Sequence changes in a computed minibinder against a DinB family protein

The target is a DinB family protein from Terrabacteria group bacterium ANGP1, and the sequence shown may be only one of its domains.

Target sequence: MGVRDVVQPAFNLIWGTVHKNVEAMPDEGFEFRPQGLETRAFREIAVHMANSCMTFGENVGRSAWERIIAFPPDKHTQKAPILAALRQGGAAFLAGVARLSEDEAARVVRTPWGMEMPQGQIVAGQVPHMFYHNGQLAIYLRMQGVKPLFLAR

Starting binder, 64 residues: MEFELDEEGEVVPKEDLPEEALENMNRAFRAFVAALGLNFKTISLEEKRELFKKMLKMIKAFDQ

Structure prediction before any mutation:
């Protein structure tokens, strides 16, 4: 079973949960920050997830990956635009995964994070990356008194 | 949120977290191992620990 065959169903599962969690956050909760010096607001985490998926999706097939900020954080402060950004980023990621043949997965790429490794390993890492951030969103929801989804369903 | 592996290869928290968050990260880790073309049941505990460290480093890097 290749990287594409594992990543696609795992991402679809977590991405559905992410959408439900963002939908469930009350509008006033989008600016919520737990106390802490380096804590992002709920919306900043959600927008990061959308931009990250856009970066991954648009870069599959390139020998040198670059960061893409398709959804400027200062323009994505409200629920509806953020949900739209998540849909667009998720679609871009899945399109990139669809292009990830065994040969493309084996190609070593340079990344903006100081990593140089097979593209399939980079793409594989997006799955736990999104699970981790979904867990953050779920904890924020719980702090706002809303029942979150932790498990990808 | 901070996580580690126990002596059985299960994801456990370094801090007080909901049980569902642990289940979420255990699923994520298994999916990561499978996506790398490895069999979670046959790799050693030492290999699981190294892959878990790699996964956490990637998550942190991607967050930049």
């Amino acid at each position: 079973m290749g990287v594409r065959d594992v990543v696609q169903p795992a991402f679809n599962l977590i991405w559905g949960t992410v959408h439900k969690n963002v939908e469930a956050m009350p509008d006033e909760g989008f600016e919520f920050r737990p106390q802490g010096l380096e804590t992002r607001a709920f919306r900043e985490i959600a927008v990061h997830m959308a931009n990250s998926c856009m970066t991954f999706g648009e870069n599959v097939g390139r020998s040198a990956w670059e960061r893409i900020i398709a959804f400027p954080p200062d323009k994505h402060t409200q629920k509806a635009p953020i949900l739209a950004a998540l849909r667009q980023g998720g679609a871009a990621f899945l399109a990139g995964v669809a292009r990830l043949s065994e040969d493309e997965a084996a190609r070593v790429v340079r990344t903006p994070w100081g990593m140089e490794m097979p593209q399939g390993q980079i793409v594989a890492g997006q799955v736990p990356h999104m699970f981790y951030h979904n867990g953050q969103l779920a904890i924020y929801l719980r702090m706002q008194g809303v029942k979150p989804l932790f498990l990808a369903r | 949120m901070e996580f580690e592996l126990d002596e059985e290869g299960e994801v456990v928290p370094k801090e007080d977290l909901p049980e569902e968050a642990l289940e979420n990260m255990n699923r994520a880790f298994r999916a990561f191992v499978a996506a790398l073309g490895l069999n979670f049941k046959t790799i050693s505990l030492e290999e699981k620990r190294e892959l878990f460290k790699k996964m956490l480093k990637m998550i942190k890097a991607f967050d930049q």

The structures and every effect on binding described here are computed, plausible estimates from a prediction model rather than measurements.

The first variant combines two swaps in helix 1 of the binder, Met25 to Ser and Leu36 to Ile. It is predicted to impair binding relative to the running best, which is still the starting design. Met25 lies against the target's Tyr132, and Ser25 finds no lasting partner there. Ile36 keeps the contact that Leu36 makes with the target's Gln121. The binder's Met1 also loses its contacts with Tyr132 and Gln136. Serine is probably too short and polar to replace methionine beside an aromatic ring, though the two swaps are not separated.

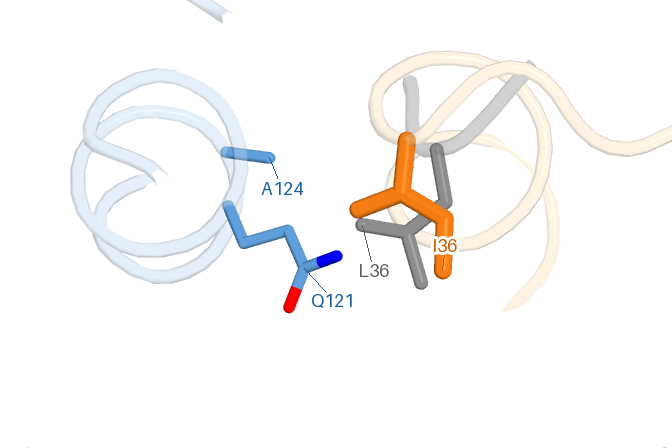
Close-up of the binder's Leu36 to Ile swap, with the old side chain in gray, the new one in orange and the target's Gln121 and Ala124 in blue. Here and below, any dashes link polar atoms that lie close in one sampled model; the text follows the consensus of the predictions, so the two can differ.

The second variant carries Asn24 to Ser and Ala28 to Gly, also in helix 1. It scores above the running best, so both swaps are carried forward. Asn24 bonds to the backbone of the target's Phe131 and rests on Phe131 and Phe150. Ser24 keeps the backbone bond and adds a hydrogen bond to Asn134. At position 28, the contact with the target's Pro128 and Phe131 thins to almost nothing. Less bulk may ease the fit of this stretch of helix, but the pair is tested only together.

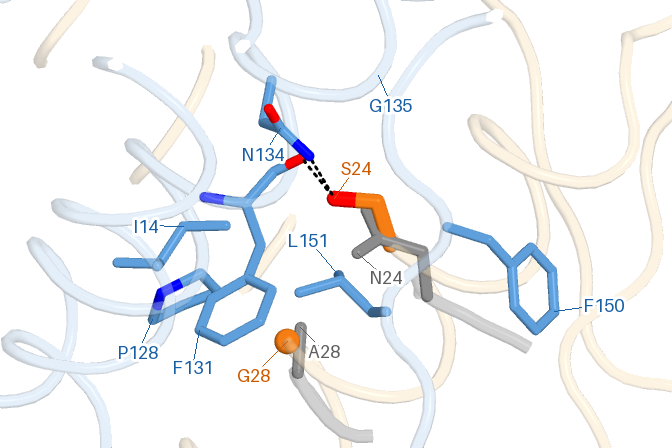
Close-up of the binder's Asn24 to Ser and Ala28 to Gly swaps, with the target's Phe131, Asn134, Pro128 and Phe150 among the residues drawn.

Next come Pro18 to Phe in the loop before helix 1, Gly28 to Tyr in helix 1 and Phe62 to Ser in helix 2. Predicted affinity is much lower, and the model no longer settles on a dependable placement, so no new contacts can be read. In the running best, Phe62 sits among the target's Phe56, Trp113, Met115, Gly125 and His129, while Pro18 touches Ile139 and Arg142. Replacing a large aromatic with a small polar residue in such surroundings is a likely part of the loss, but the other two swaps may share it.

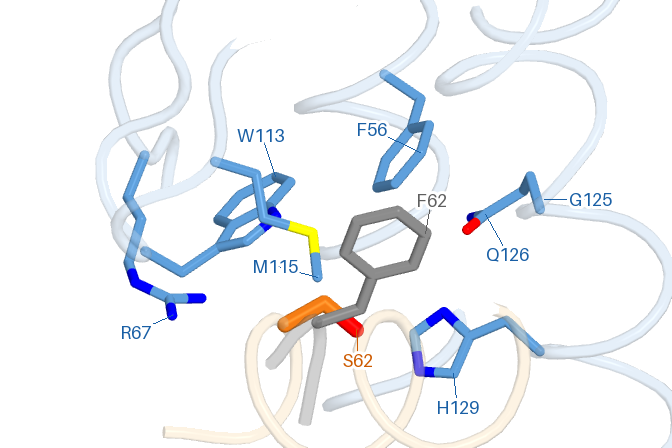
Close-up of the binder's Phe62 to Ser swap, with the target's Phe56, Trp113, Met115 and His129 among the residues drawn.

A further variant changes three helix 1 positions: Ser24 to Glu, Ala34 to Trp and Ala35 to Met. It scores below the running best, even though the new side chains touch more of the target. Trp34 now rests on Val6, and Met35 extends from Val6 and Ala124 to Val7, Ala10 and Val127. Glu24 keeps its bond to Asn134 but gives up the one to the backbone of Phe131. Elsewhere, the binder's Glu19 and Glu23 lose Phe150. The contacts do not identify a culprit; the sheer size of tryptophan is one possibility.

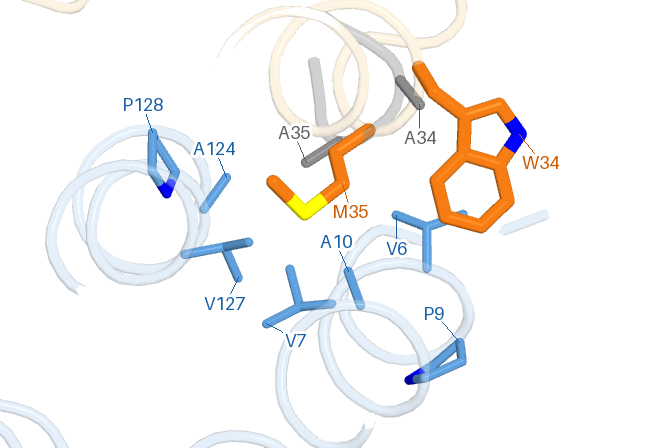
Close-up of the binder's Ala34 to Trp and Ala35 to Met swaps, with the target's Val6, Val7, Ala10, Ala124 and Val127 among the residues drawn.

Gly28 to Phe in helix 1 is then paired with Asp63 to Tyr near the end of helix 2. The pair is predicted to impair binding severely, again without a trustworthy placement of the binder. In the running best, Asp63 forms a salt bridge with the target's Arg40 and hydrogen bonds with His48 and His133. Tyrosine carries no negative charge to offer Arg40, which probably hurts, but the bulky ring at position 28 is an equally open suspect.

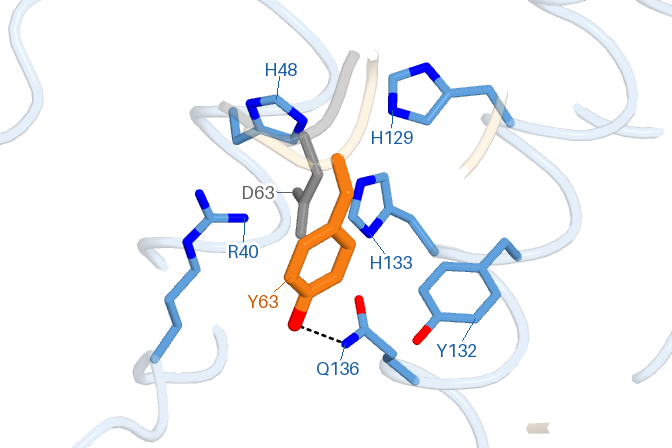
Close-up of the binder's Asp63 to Tyr swap, with the target's Arg40, His48 and His133 among the residues drawn.

Ala21 to Pro and Arg27 to Met, both in helix 1, are now joined by Lys53 to Arg in helix 2. Predicted affinity is essentially unchanged. Pro21 keeps Ala21's contacts with the target's Gly135 and Ile139. Met27 stays on Phe131 and adds Leu151, a natural partner for an uncharged, greasy side chain. Position 53 has no lasting contact with either residue, and both carry a positive charge. The running best stays in place.

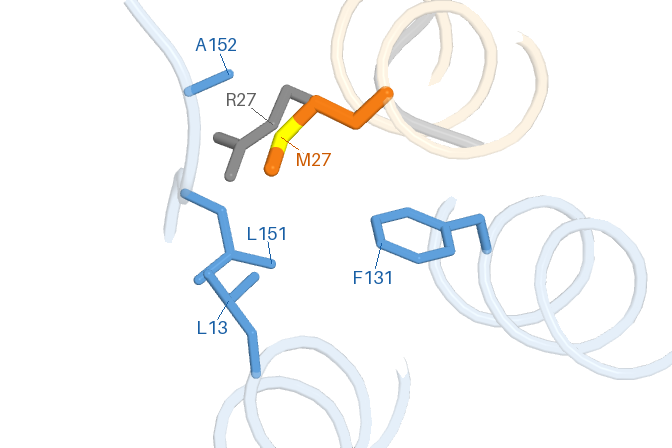
Close-up of the binder's Arg27 to Met swap, with the target's Phe131, Leu151 and Ala152 among the residues drawn.

Another variant keeps Ala21 to Pro and Lys53 to Arg but adds Asn39 to Asp, in the loop between the helices. It scores level with the running best. Pro21 again holds Gly135 and Ile139 of the target, while positions 39 and 53 lack steady contacts before and after. Swaps that leave the interface nearly untouched would be expected to matter little, and none is kept.

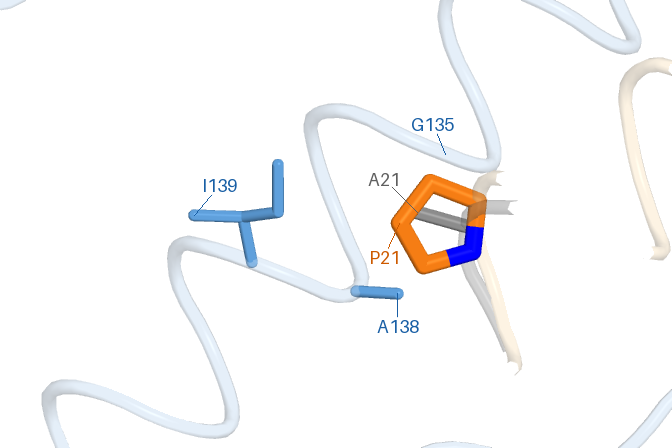
Close-up of the binder's Ala21 to Pro swap, with the target's Gly135, Ala138 and Ile139.

With Glu23 to Ile and Ala35 to Ile in helix 1 and Lys57 to Arg in helix 2, predicted binding again stays about where it was. Ile23 keeps the target's Phe150 and gains Leu151. Ile35 adds Val7 and Val127 to the existing contacts with Val6 and Ala124. Arg57, like Lys57, only grazes Met115. The extra hydrophobic contact may be offset by losses elsewhere, including Leu36's contact with Gln121.

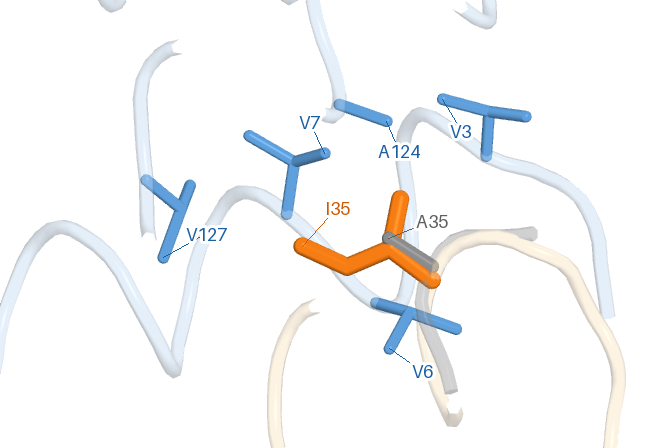
Close-up of the binder's Ala35 to Ile swap, with the target's Val6, Val7, Ala124 and Val127 among the residues drawn.

The following variant takes Ala34 to Met in helix 1, with Ile59 to Asn and Ala61 to Trp in helix 2. No clear change in predicted affinity results. Asn59 gives up the target's Pro128 and Tyr132 but keeps His129 and bonds to its backbone. Trp61 retains the backbone hydrogen bond to Trp113 and adds contact with Met115, while Met34 has only a faint touch on Val6. A new polar bond may compensate for the lost hydrophobic contact at 59, although the swaps are not tested singly.

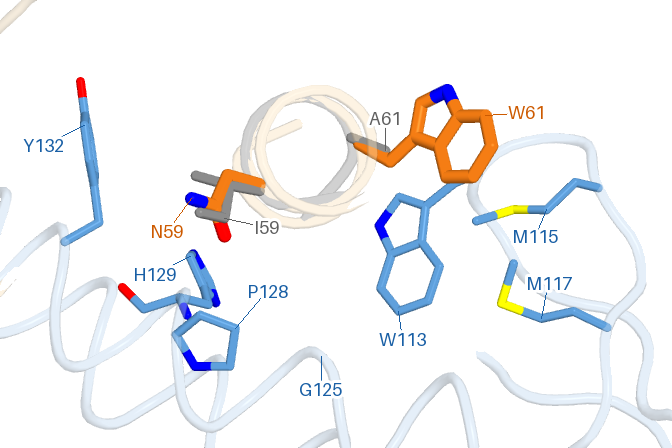
Close-up of the binder's Ile59 to Asn and Ala61 to Trp swaps, with the target's Trp113, Met115, Pro128, His129 and Tyr132 among the residues drawn.

Ala31 to Glu in helix 1 is tried with Ile59 to Leu and Phe62 to Ile in helix 2, and the result scores on a par with the running best. Leu59 preserves all of Ile59's contacts, with the target's Pro128, His129 and Tyr132. Ile62 keeps Phe56, Trp113 and His129 but loses Met115 and Gly125. Glu31 reaches Ala10 and Phe131. Asp63, itself unchanged, loses its salt bridge with Arg40 and gains a hydrogen bond to His129. Isoleucine, being hydrophobic, is plausibly an adequate stand-in for phenylalanine at 62.

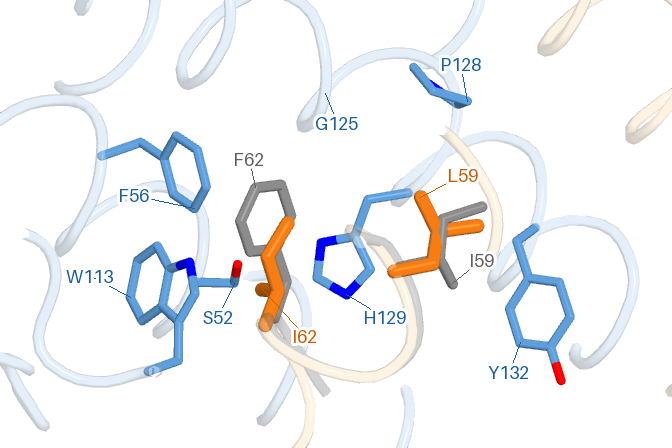
Close-up of the binder's Ile59 to Leu and Phe62 to Ile swaps, with the target's Phe56, Trp113, Pro128, His129 and Tyr132 among the residues drawn.

Ala34 to Leu and Ala35 to Val in helix 1 accompany Ala61 to Glu in helix 2. This variant, too, is predicted to bind about as well as the running best. Leu34 settles on the target's Val6, and Val35 adds Val7 to Val6 and Ala124. Glu61 keeps the backbone bond to Trp113, which does not depend on the side chain, and also touches Met115. Modest hydrophobic side chains appear acceptable beside these valines without bringing a visible gain.

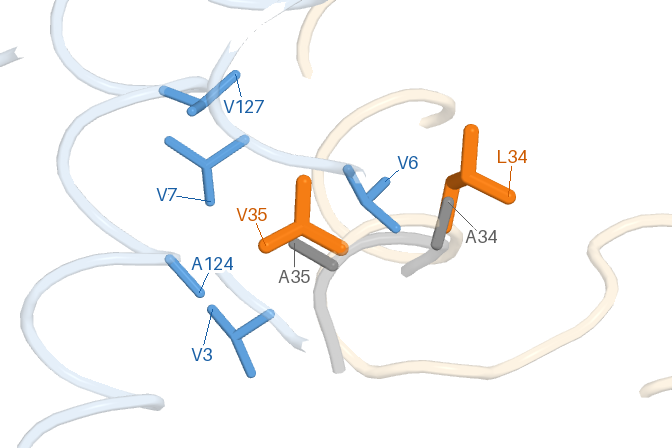
Close-up of the binder's Ala34 to Leu and Ala35 to Val swaps, with the target's Val6, Val7, Ala124 and Val127 among the residues drawn.

Ala21 to Pro and Arg27 to Met are next tested as a pair, and the score barely moves. Pro21 repeats Ala21's contacts with the target's Gly135 and Ile139, and Met27 stays on Phe131 as Arg27 does. The only listed loss is the hydrogen bond from Asp63's backbone to Arg40. With so little altered at the interface, a flat result is unsurprising, and neither swap is adopted.

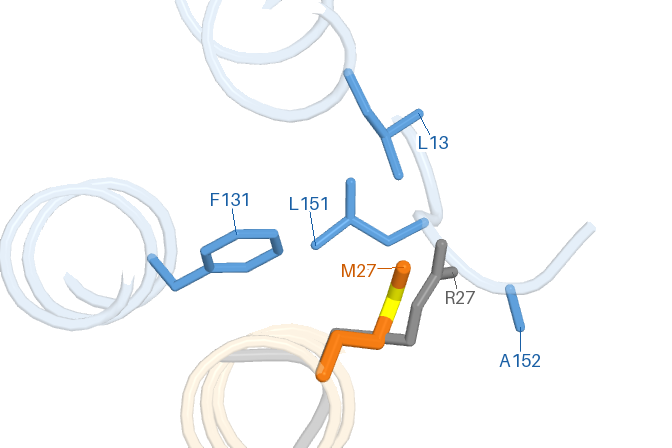
Close-up of the binder's Arg27 to Met swap, with the target's Leu13, Phe131, Leu151 and Ala152.

Arg27 to Met also appears with Lys53 to Arg alone, and predicted affinity holds steady. Met27 touches both Phe131 and Leu151 of the target, while Arg53 remains without a steady partner. Ala21, unchanged here, loses Ile139. The gain at Leu151 and the loss at Ile139 may simply balance.

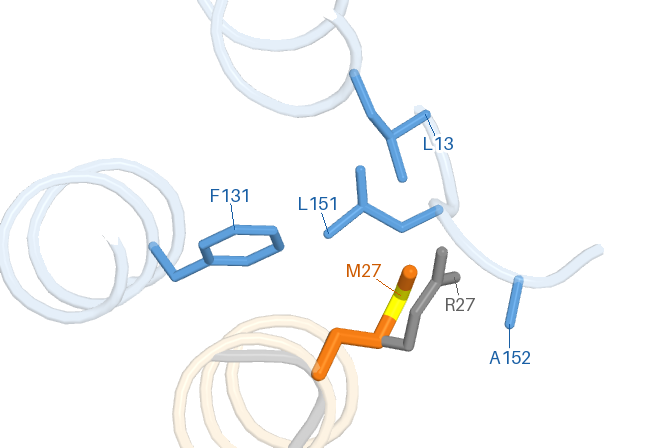
Close-up of the binder's Arg27 to Met swap beside the target's Phe131 and Leu151, with Leu13 and Ala152 also drawn.

Pro13 to Ala, in the binder's second strand, now joins Ala21 to Pro and Arg27 to Met. The triple variant is predicted to improve binding, and all three swaps are carried forward. Met27 contacts the target's Phe131, Leu151 and Arg153, and the binder's Glu10 gains a salt bridge with Arg153. Since the pair without Pro13 to Ala scores level, that swap seems to tip the balance. Neither Pro13 nor Ala13 has a steady target contact, however, so the contacts do not show how.

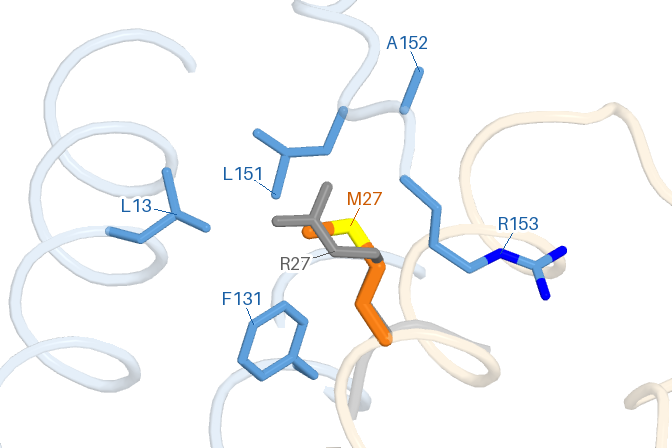
Close-up of the binder's Arg27 to Met swap, with the target's Phe131, Leu151 and Arg153 among the residues drawn.

Against this new running best, Ser24 to Gly and Ala35 to Val in helix 1 are combined with Asp63 to Tyr in helix 2. The variant scores far below it. Gly24 loses the hydrogen bonds to Asn134 and the backbone of Phe131. Tyr63 lies against the target's Arg40 and His133, and its backbone bonds to Arg40, but the salt bridge and the bonds to His48 and His133 are gone. Val35 adds a contact with Val7. Losing charge and polar side chains at 24 and 63 is the likeliest explanation, with the shares unknown.

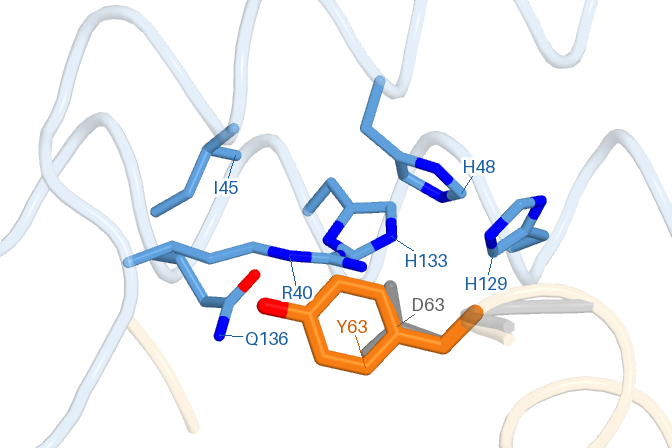
Close-up of the binder's Asp63 to Tyr swap, with the target's Arg40, His48, His129 and His133 among the residues drawn.

Two helix 2 swaps, Lys53 to Arg and Met58 to Lys, leave predicted binding roughly level. Met58 rests on the target's Met115 and Ile122; Lys58 keeps Met115 and exchanges Ile122 for Met117. Arg53 still has no steady contact. The long carbon chain of lysine may preserve enough hydrophobic contact to offset its charge. The running best is unaltered.

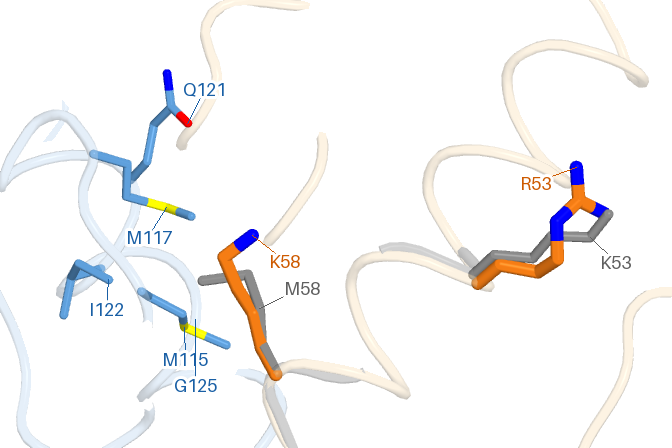
Close-up of the binder's Lys53 to Arg and Met58 to Lys swaps, with the target's Met115, Met117 and Ile122 among the residues drawn.

Ser24 to Asn, which restores the starting residue, comes with Ala34 to Glu, again in helix 1. Predicted affinity is neither clearly higher nor lower. Asn24 keeps a hydrogen bond to the target's Asn134 and touches Phe131, Gly135 and Leu151, but loses the bond to Phe131's backbone. Glu34 rests on Val6. Asparagine, also small and polar, seems able to replace serine, even though the binder's Glu10 loses its salt bridge with Arg153.

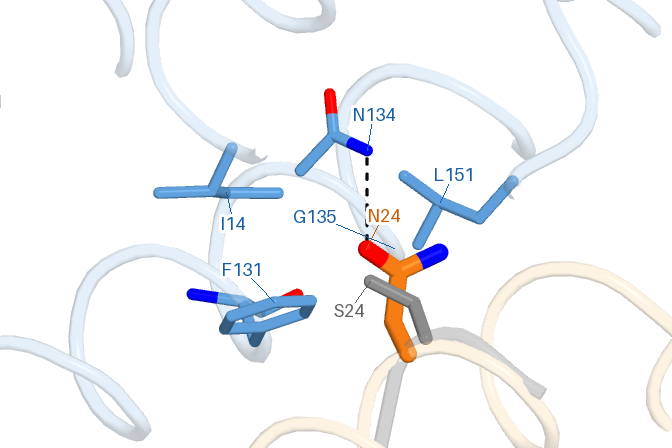
Close-up of the binder's Ser24 to Asn swap, with the target's Phe131, Asn134, Gly135 and Leu151 among the residues drawn.

Another helix 1 variant brings together Glu19 to Met, Asn26 to Asp and Gly28 to Phe. Its predicted affinity is far lower. Phe28 gains wide contact with the target's Ala10, Ile14, Val127, Phe131 and Leu151, yet Met19 loses Phe150, Asp26 loses Arg153, and Glu10's salt bridge with Arg153 disappears. A large ring at 28 may fit only at the expense of its neighbors, although the other two swaps could contribute. The swaps are discarded.

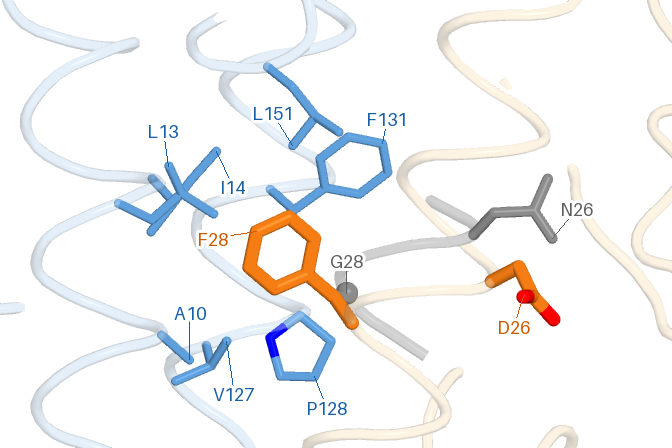
Close-up of the binder's Asn26 to Asp and Gly28 to Phe swaps, with the target's Ala10, Ile14, Val127, Phe131 and Leu151 among the residues drawn.

The overall best is therefore the variant that added Pro13 to Ala, Ala21 to Pro and Arg27 to Met to the earlier Asn24 to Ser and Ala28 to Gly. It is predicted to bind far better than the starting design.

Best binder: MEFELDEEGEVVAKEDLPEEPLESMNMGFRAFVAALGLNFKTISLEEKRELFKKMLKMIKAFDQ

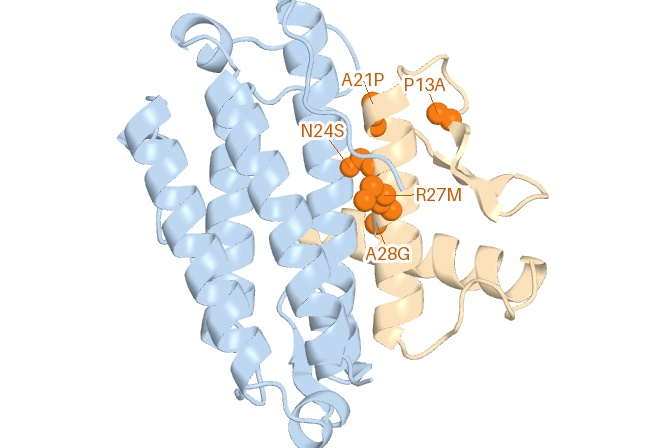
The whole complex, with the target in pale blue, the binder in pale orange and the side chains that differ from the start as orange spheres.

Taken together, the predictions favor a binder that meets this target with two helices of different character. On helix 2, position 62 calls for a sizeable hydrophobic side chain among Phe56, Trp113 and His129 of the target: phenylalanine is kept, isoleucine is tolerated, and serine appears only in a much weaker combination. Position 63 favors aspartate, facing Arg40, His48 and His133; tyrosine there features in two large losses, each alongside other swaps. Position 59 accepts isoleucine, leucine or asparagine, and position 61 varies freely, perhaps because its backbone supplies the bond to Trp113.

On helix 1, position 24 suits a small polar residue, serine or asparagine, near Phe131 and Asn134, whereas glutamate and glycine occur only in losing sets. Position 28 is best kept small: every variant with an aromatic there falls far behind, though never as a lone swap. Methionine is favored at 25, against Tyr132, and works at 27, near Phe131 and Leu151. Positions 34 and 35 tolerate several modest side chains, but the set with Trp34 and Met35 loses ground. Acidic residues at 10 and 23 meet Arg153 in the best design, a sensible pairing of charges that no swap tests on its own. The broader caution is that added contact is not a reliable sign of stronger predicted binding: Phe28, Trp34 and Met35 all touch more of the target in variants that score worse.